# Side-chain changes in a minibinder against an alphaproteobacterial heme-binding protein

The site on this heme-binding protein from Alphaproteobacteria posed a problem of mixed chemistry. A tryptophan, a phenylalanine and several aliphatic side chains formed a nonpolar patch, while an arginine and an aspartate sat side by side nearby. A binder had to cover the patch and also accommodate charges of both signs.

Target sequence: MNDPTKLPSTMPSVIVISSLGSQTALTLVRRALDEAAYHQWRIAVAVADANGAILASARMDGVAPPILEFAFDKAFTAATMRRTTAAFAERMDSSPGLRLGLATRERLLTWAGGLPIIHDGQVIGAIGISGARDHEDVACAEATLAAEGLAWEA

Starting binder sequence (70 residues): SLTYKSLKKLILQALQKLPDYKSFNTTDTGAQPDNLEVDVDVIGYKDPKNPKSYAVRISFDGKTVTVEQL

This is the structural model for those sequences.
């Protein structure tokens, strides 16, 4: 019974969150590398938990190390902002205050290629892919999640 | 090494040298073996409705930055 003028009468001191498991994160990394290789894309991939902490990552041979750091930032951004990095970029562009205020955050990256991983309406983690063109990074991430039956939209 | 923070600074420093620069938006990215290409639309003061597109290429050591109008 919910009174619209009141919050629930008790708030828990401890909450439970759902977060992506490390074994699935490793599987996603392998699938992302295989997907990129099939398309002859050269990428780095990072998979993060619900807090944006990296569970697994890889950099394809010959991909410059900074590209992995961008993949890390894409995964962090998607997990913590709870939307794709493409959608986050659109939100930042929606007003001058958002654009200016968020642009100073060192890890919030607005390049496409970061997707949240959503389970039962909750963001449980994210994947970030960098190194190819933006639409290829996104396609690789989408194919990777789809192959594991994981969703990036509610 | 080249980070997102240092990259943003290098892009801004390069684009600020353009004759009519107000702001930019990133439209695409892609890595080459020795550089990162960042495609941008530059908004100027003279004709803000008609941005000009550029490729900014930054070596991974951060020492070489080139700007090419698309």

All structures and binding effects described here were predicted, and none were measured.

In the starting model, the binder's first helix and first two strands gathered around target W111. Binder A31 formed a backbone hydrogen bond with target G131, and binder D28, E37 and D39 formed salt bridges with target R133. Each variant was made from the current lead, meaning the best design up to that point, and compared with it.

## G30L

Set against the starting design, the G30L variant was predicted to bind better. Glycine at this position in the binder's first strand had only grazed target G131, A132 and R133. Leucine rested against A132 and R133, probably covering the alanine methyl and the hydrocarbon part of the arginine, which glycine had no side chain to reach. Binder Y4 also gained a contact with target L108 and a hydrogen bond to target T110. This variant became the current lead.

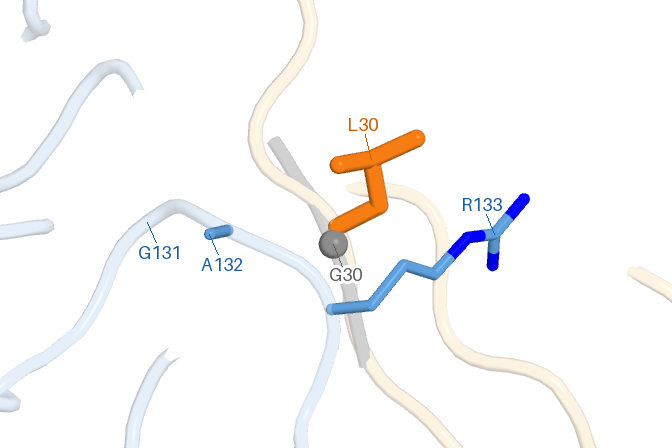
G30L beside target G131, A132 and R133, with the old residue in gray, the new side chain in orange and target residues in blue. Here and below, any dashes link polar atoms that lie close in one sampled model; the text follows the consensus of the predictions, so the two can differ.

## S23P

Bearing S23P, the binder was predicted to bind far less strongly than the current lead. Serine, in the first strand, had only brushed target R99, so there was little direct contact to lose. The proline variant could not be placed reliably on the target. Proline lacks a backbone NH and restricts backbone angles, so it may have distorted the strand. S23 was kept.

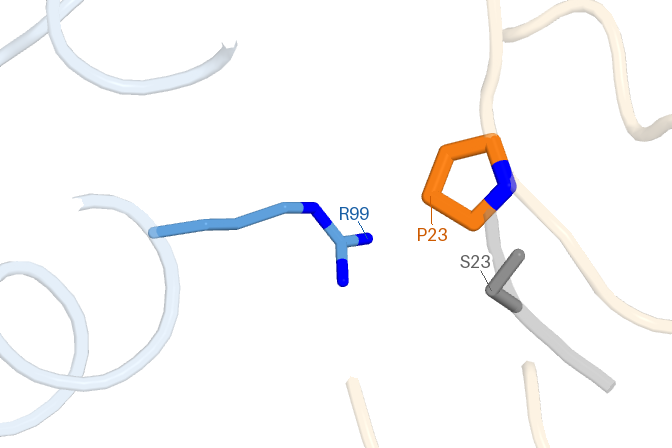
S23P near target R99, with the variant laid onto the earlier design's pose.

## L7V and F60Y

With L7V and F60Y together, predicted affinity improved over the current lead. In the first helix, the smaller valine preserved leucine's contact with target W111. At loop position 60, phenylalanine had touched target A64, P66 and I67, whereas tyrosine touched only A64. Binder Y4 gained a hydrogen bond to the backbone of target T110, and binder K5 no longer lay against target E106, although their salt bridge remained.

The new hydrogen bond may have helped, but the contacts at the changed positions did not explain the gain, and this pair alone could not assign the credit. Both changes were carried into the current lead.

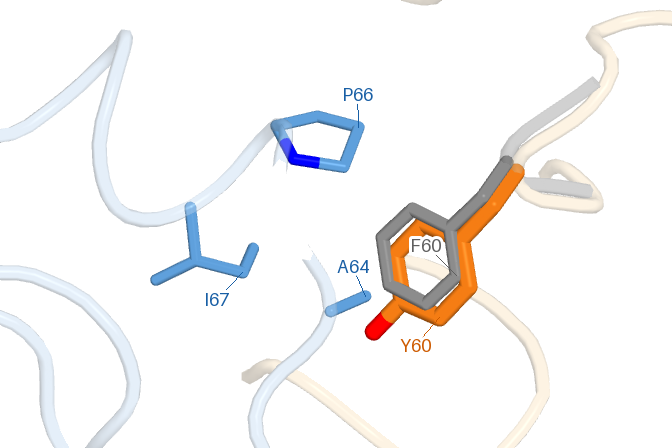
F60Y beside target A64, P66 and I67.

## T26V and L30F

T26V and L30F yielded a binder expected to grip the target about as firmly as the current lead. Both first-strand positions kept their partners: valine met target W111 as threonine had, and phenylalanine lay on target A132 and R133 as leucine had. The larger ring apparently offered little beyond the cover that leucine already gave. Neither change was kept.

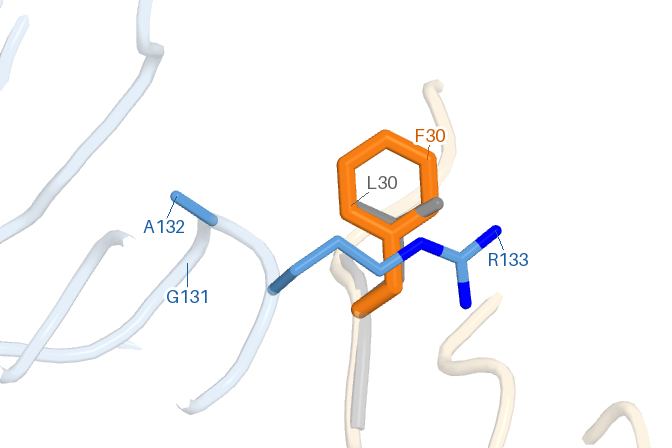
L30F beside target G131, A132 and R133.

## S23D

In the predictions, the binder bearing S23D performed like the current lead. Serine had no lasting target contact in that lead, while aspartate formed a salt bridge with target R99. An exposed ion pair often gains little because both charges must give up some water, which may have been the case here. The change was not adopted.

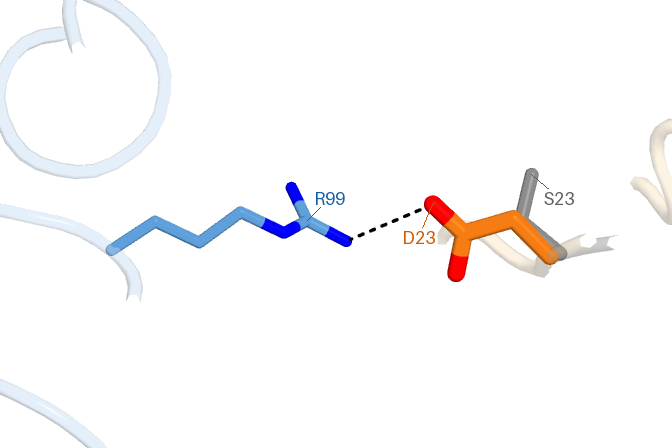
S23D beside target R99.

## V7I and L30D

Computationally, the binder carrying V7I and L30D bound less well than the current lead. Isoleucine kept the helix's contact with target W111 and also reached target F70. Aspartate at position 30 stayed against target R133 and formed a salt bridge with it, but lost leucine's contact with target A132.

Binder D28, E37 and D39 already surrounded that arginine, so another carboxylate may have been a poor exchange for nonpolar cover. The isoleucine could also have contributed, and both changes were dropped.

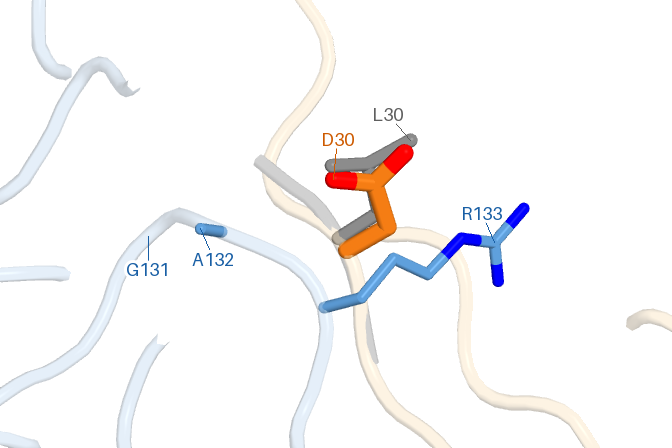
L30D beside target G131, A132 and R133.

## L2Y and D28N

When the variant with L2Y and D28N was set against the current lead, its predicted binding was about the same. In the binder's N-terminal loop, tyrosine kept leucine's contact with target P66 and added target F70. In the first strand, asparagine still lay against target R133 and still hydrogen-bonded to the backbone of target D134, though it no longer packed with D134.

Salt bridges to R133 disappeared from binder positions 28, 37 and 39, but so did the close approach of like charges between binder D28 and target D134. These losses and gains may have offset each other. The current lead was unchanged.

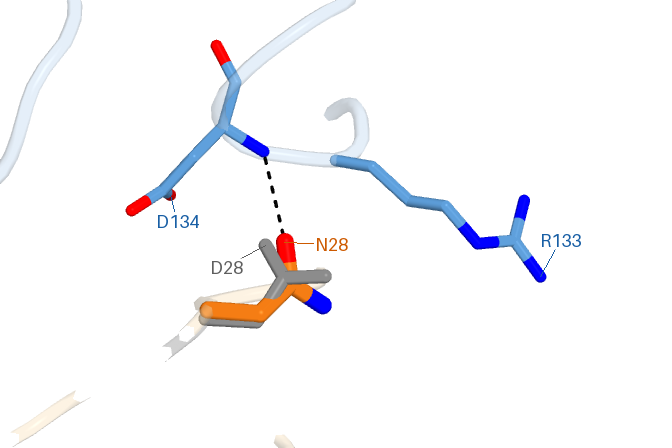
D28N beside target R133 and D134.

## D28G

With the D28G change, the binder was predicted to bind less strongly than the current lead. Glycine made only glancing contact with target D134, giving up the salt bridge to target R133, the hydrogen bond to the D134 backbone and the close fit against both. Relief of charge repulsion evidently did not repay those losses, and glycine may also have loosened the strand. D28 stayed.

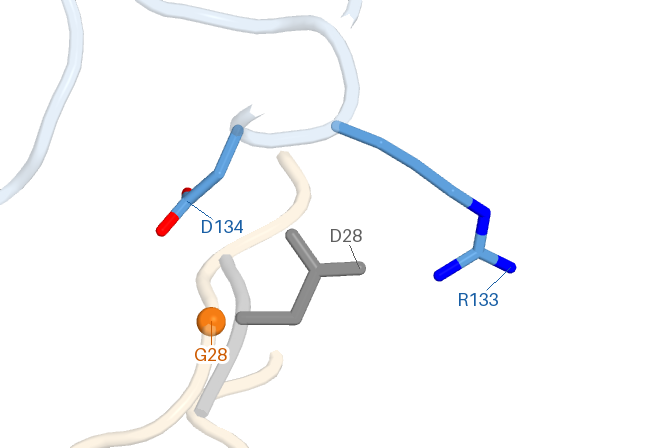
D28G beside target R133 and D134.

## D28Y and D39Q

For D28Y with D39Q, computed affinity fell far below that of the current lead. Tyrosine still lay against target R133 and D134, but made neither aspartate's salt bridge nor its hydrogen bond to the target backbone. Glutamine, in the second strand, had no persistent contact where D39 had paired with R133, and binder E37 lost its salt bridge too. Bulk seemed unable to replace this polar network, although the cost could not be divided between the changes. Both were discarded.

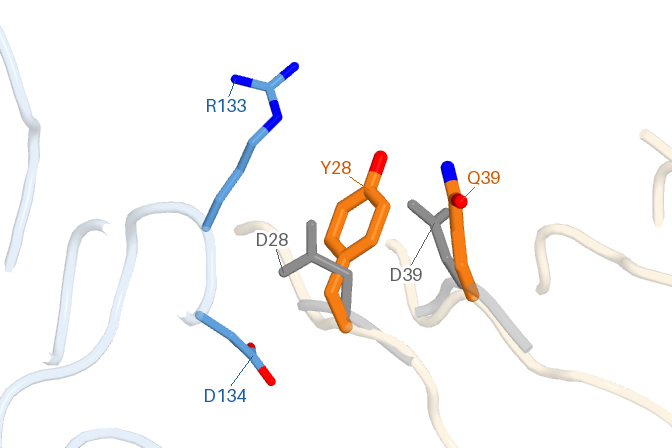
D28Y and D39Q beside target R133 and D134.

## D28S and Y60H

D28S and Y60H gave a binder modelled to hold the target far less firmly than the current lead. The short serine only skimmed target R133 and D134, without aspartate's salt bridge or hydrogen bond. Histidine kept tyrosine's contact with target A64, while binder Y4 lost its hydrogen bond to the backbone of target T110.

The losses at position 28 resembled those with glycine, but the fall was larger, so the histidine or the altered bonding of Y4 may have added to it. Neither change was carried forward.

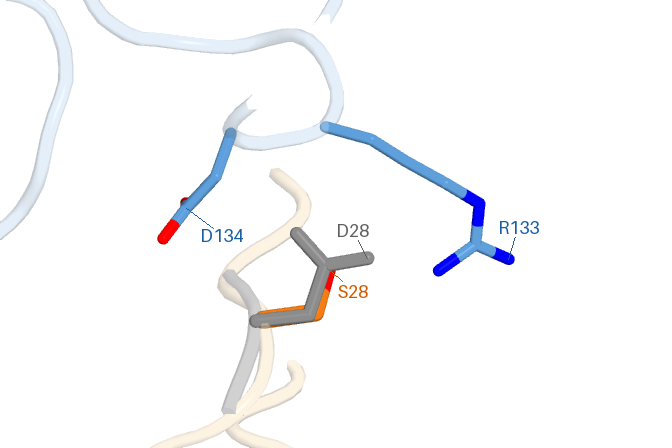
D28S beside target R133 and D134.

## N25K

The binder bearing N25K matched the current lead in predicted binding. This first-strand asparagine had hydrogen-bonded to target R99 in the starting design, but had no regular partner in the current lead. Lysine came just within reach of target D93 without forming a salt bridge, so little was lost or gained. N25 was retained.

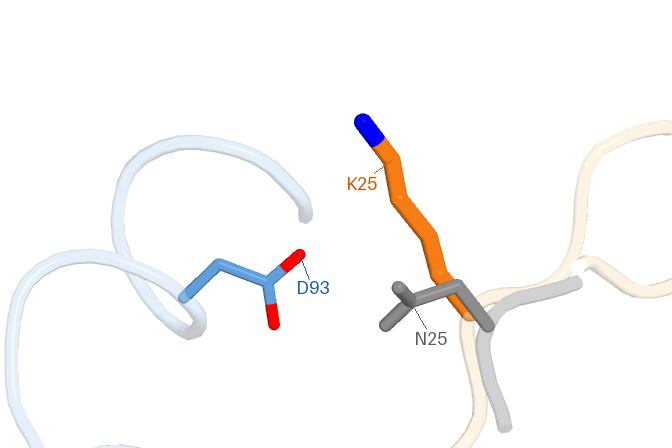
N25K near target D93.

## K9Q and T26V

In the computation, the binder carrying K9Q and T26V bound comparably to the current lead. Neither lysine nor glutamine at helix position 9 engaged the target consistently, although binder K5 settled back against target E106. Valine again took over threonine's contact with target W111. The two side chains have nearly the same shape, which suggested that the hydroxyl at position 26 was dispensable. The changes were not kept.

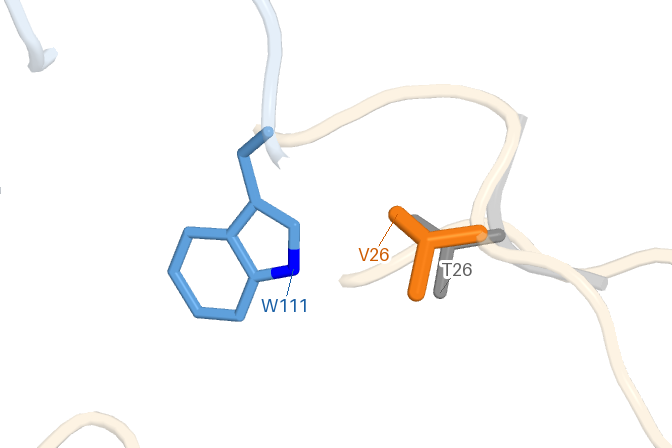
T26V beside target W111.

## D39L

Compared with the current lead, the D39L variant was indistinguishable in predicted binding. Leucine exchanged the salt bridge with target R133 for a marginal contact. That bridge therefore appeared to contribute little, perhaps because binder D28 and E37 also offered the arginine negative charge. The current lead kept D39.

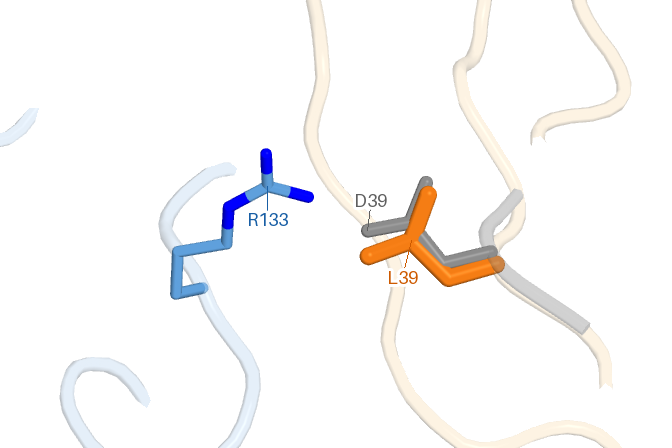
D39L beside target R133.

## D39N

Carrying D39N, the binder was predicted to bind with about the same strength as the current lead. Asparagine preserved aspartate's size without its charge, and only brushed target R133. Both a polar and a nonpolar replacement had now removed this salt bridge without evident cost. By inference, D28Y was the likelier source of the earlier large loss, though D39Q was not tested alone. D39N was not adopted.

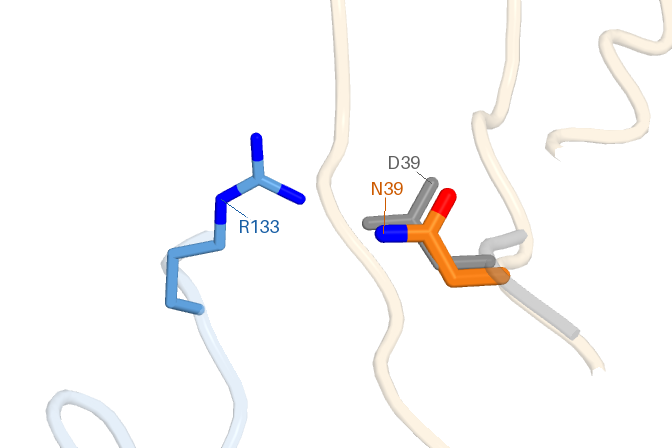
D39N beside target R133.

## Y60F

With Y60F, modelled affinity stayed at the level of the current lead. Restoring the starting phenylalanine kept the contact with target A64 and recovered those with target P66 and I67, yet the wider contact brought no clear benefit. Since either ring served in the presence of V7, the earlier gain from L7V and F60Y more plausibly came from the valine. Y60 remained.

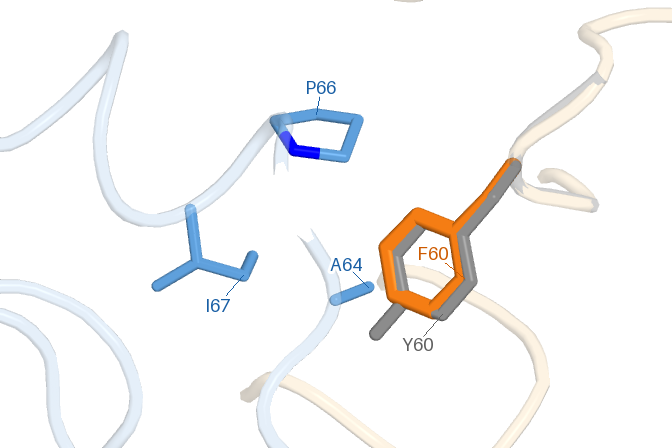
Y60F beside target A64, P66 and I67.

## Y4E and T29P

Y4E and T29P produced a binder predicted to grip the target far less firmly than the current lead. In the first helix, glutamate kept tyrosine's hydrogen bonds to target T110 and lay against T110 and W111, but lost target L108 and L109. In the first strand, proline still touched target W111 but lacked threonine's backbone and side-chain hydrogen bonds to target D134.

The binder also shifted on the target. Its L2 moved from target P66 to F70, its D28 left target R133 and met W111, and its S1 hydrogen-bonded to target E69. Either a charge on the nonpolar patch or a proline in the strand could have caused this disruption. Both changes were rejected.

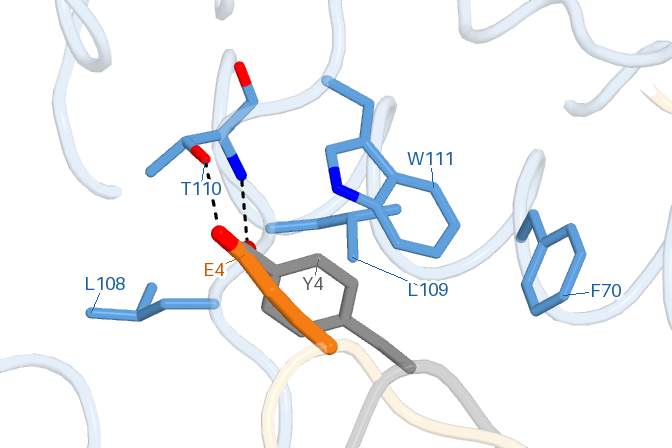
Y4E among target F70, L108, L109, T110 and W111.

## L2P and Y4A

The binder bearing L2P and Y4A underperformed the current lead in the predictions. Proline preserved leucine's contact with target P66. Alanine lost tyrosine's fit against target L108, L109 and W111 and its hydrogen bonds to T110, leaving only faint contacts with F70, D73, E106 and L109.

Other helix residues gained contacts: binder K5 with target E106, binder V7 with target F70, and binder K8 through a hydrogen bond to the backbone of target L108. These did not make up the difference. The missing tyrosine was the likelier cause, although it was not isolated, and neither change was kept.

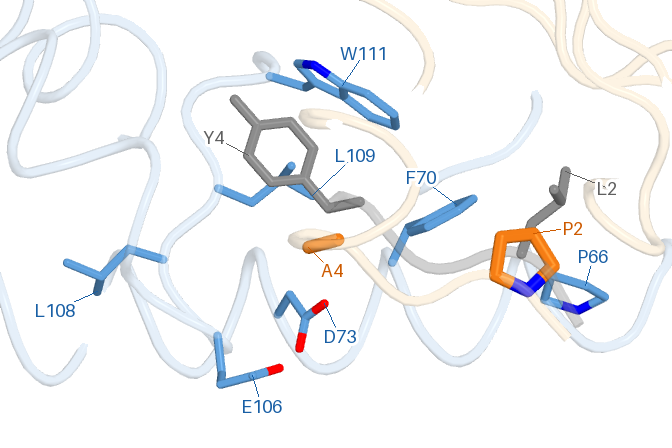
Y4A and L2P near target P66, F70, L108, L109 and W111.

## K5L

Computationally, the binder carrying K5L bound about as well as the current lead. Lysine in the first helix had formed a salt bridge with target E106, whereas leucine only grazed target A103 and E106. As at positions 23 and 39, an ion pair seemed to be worth little overall. K5 was left in place.

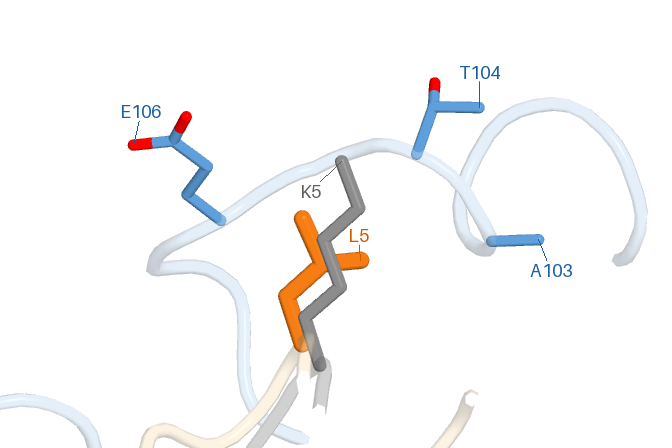
K5L near target A103, T104 and E106.

## K9R

Set against the current lead, the K9R variant showed no clear difference in predicted binding. Arginine preserved the positive charge on the first helix and, like lysine, made no sustained contact with the target. This agreed with the earlier glutamine variant in placing position 9 outside the interface. The change was not adopted.

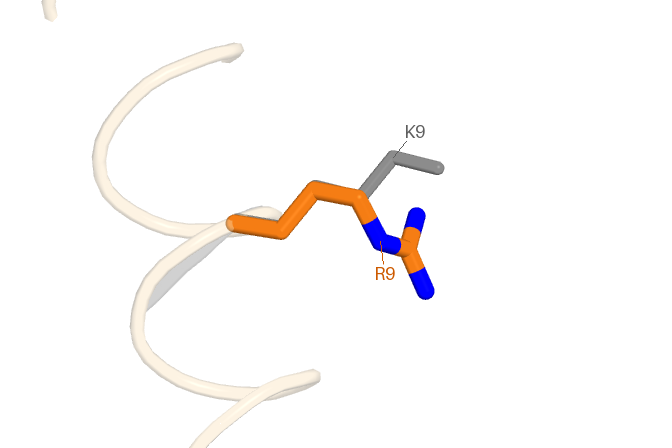
K9R on the binder, with no target residue close enough to be drawn.

## G30L, L7V and F60Y together

The best design overall carried G30L, L7V and F60Y. It was predicted to bind far better than the starting design, and its interface was modelled with confidence.

Final binder sequence: SLTYKSVKKLILQALQKLPDYKSFNTTDTLAQPDNLEVDVDVIGYKDPKNPKSYAVRISYDGKTVTVEQL

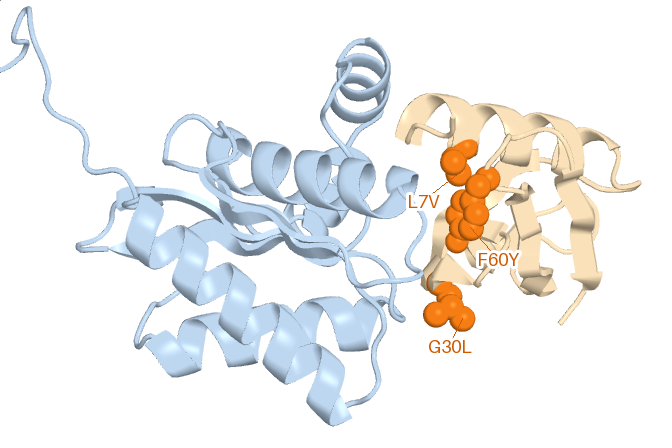
The whole final complex, with the target in pale blue, the binder in pale orange and the side chains changed by L7V, G30L and F60Y as orange spheres.

## What the predictions favored at this site

On the nonpolar patch, the predictions favored tyrosine at binder position 4, where it could cover target L108, L109 and W111 while hydrogen-bonding to T110. Binder V7, T26, T29 and L36 completed the cover of W111. Valine appeared to suit position 7, and either threonine or valine served at 26. Position 60 accepted phenylalanine or tyrosine.

Along the target stretch from G131 to D134, the predictions favored a nonpolar side chain at binder position 30, with leucine sufficient. Position 28 did best with a side chain that hydrogen-bonded to the backbone of target D134, namely aspartate or, alongside L2Y, asparagine. The best design also kept the hydrogen bonds from binder T29 to target D134 and from binder A31 to target G131, though these were not tested separately. Salt bridges from binder positions 5, 23 and 39 made little difference, as did the changes at 9 and 25.

The predictions argued against proline at binder position 23 and glycine at 28. With less certainty, because the changes came in pairs, they also disfavored serine or tyrosine at 28, proline at 29, aspartate at 30, and glutamate or alanine in place of Y4.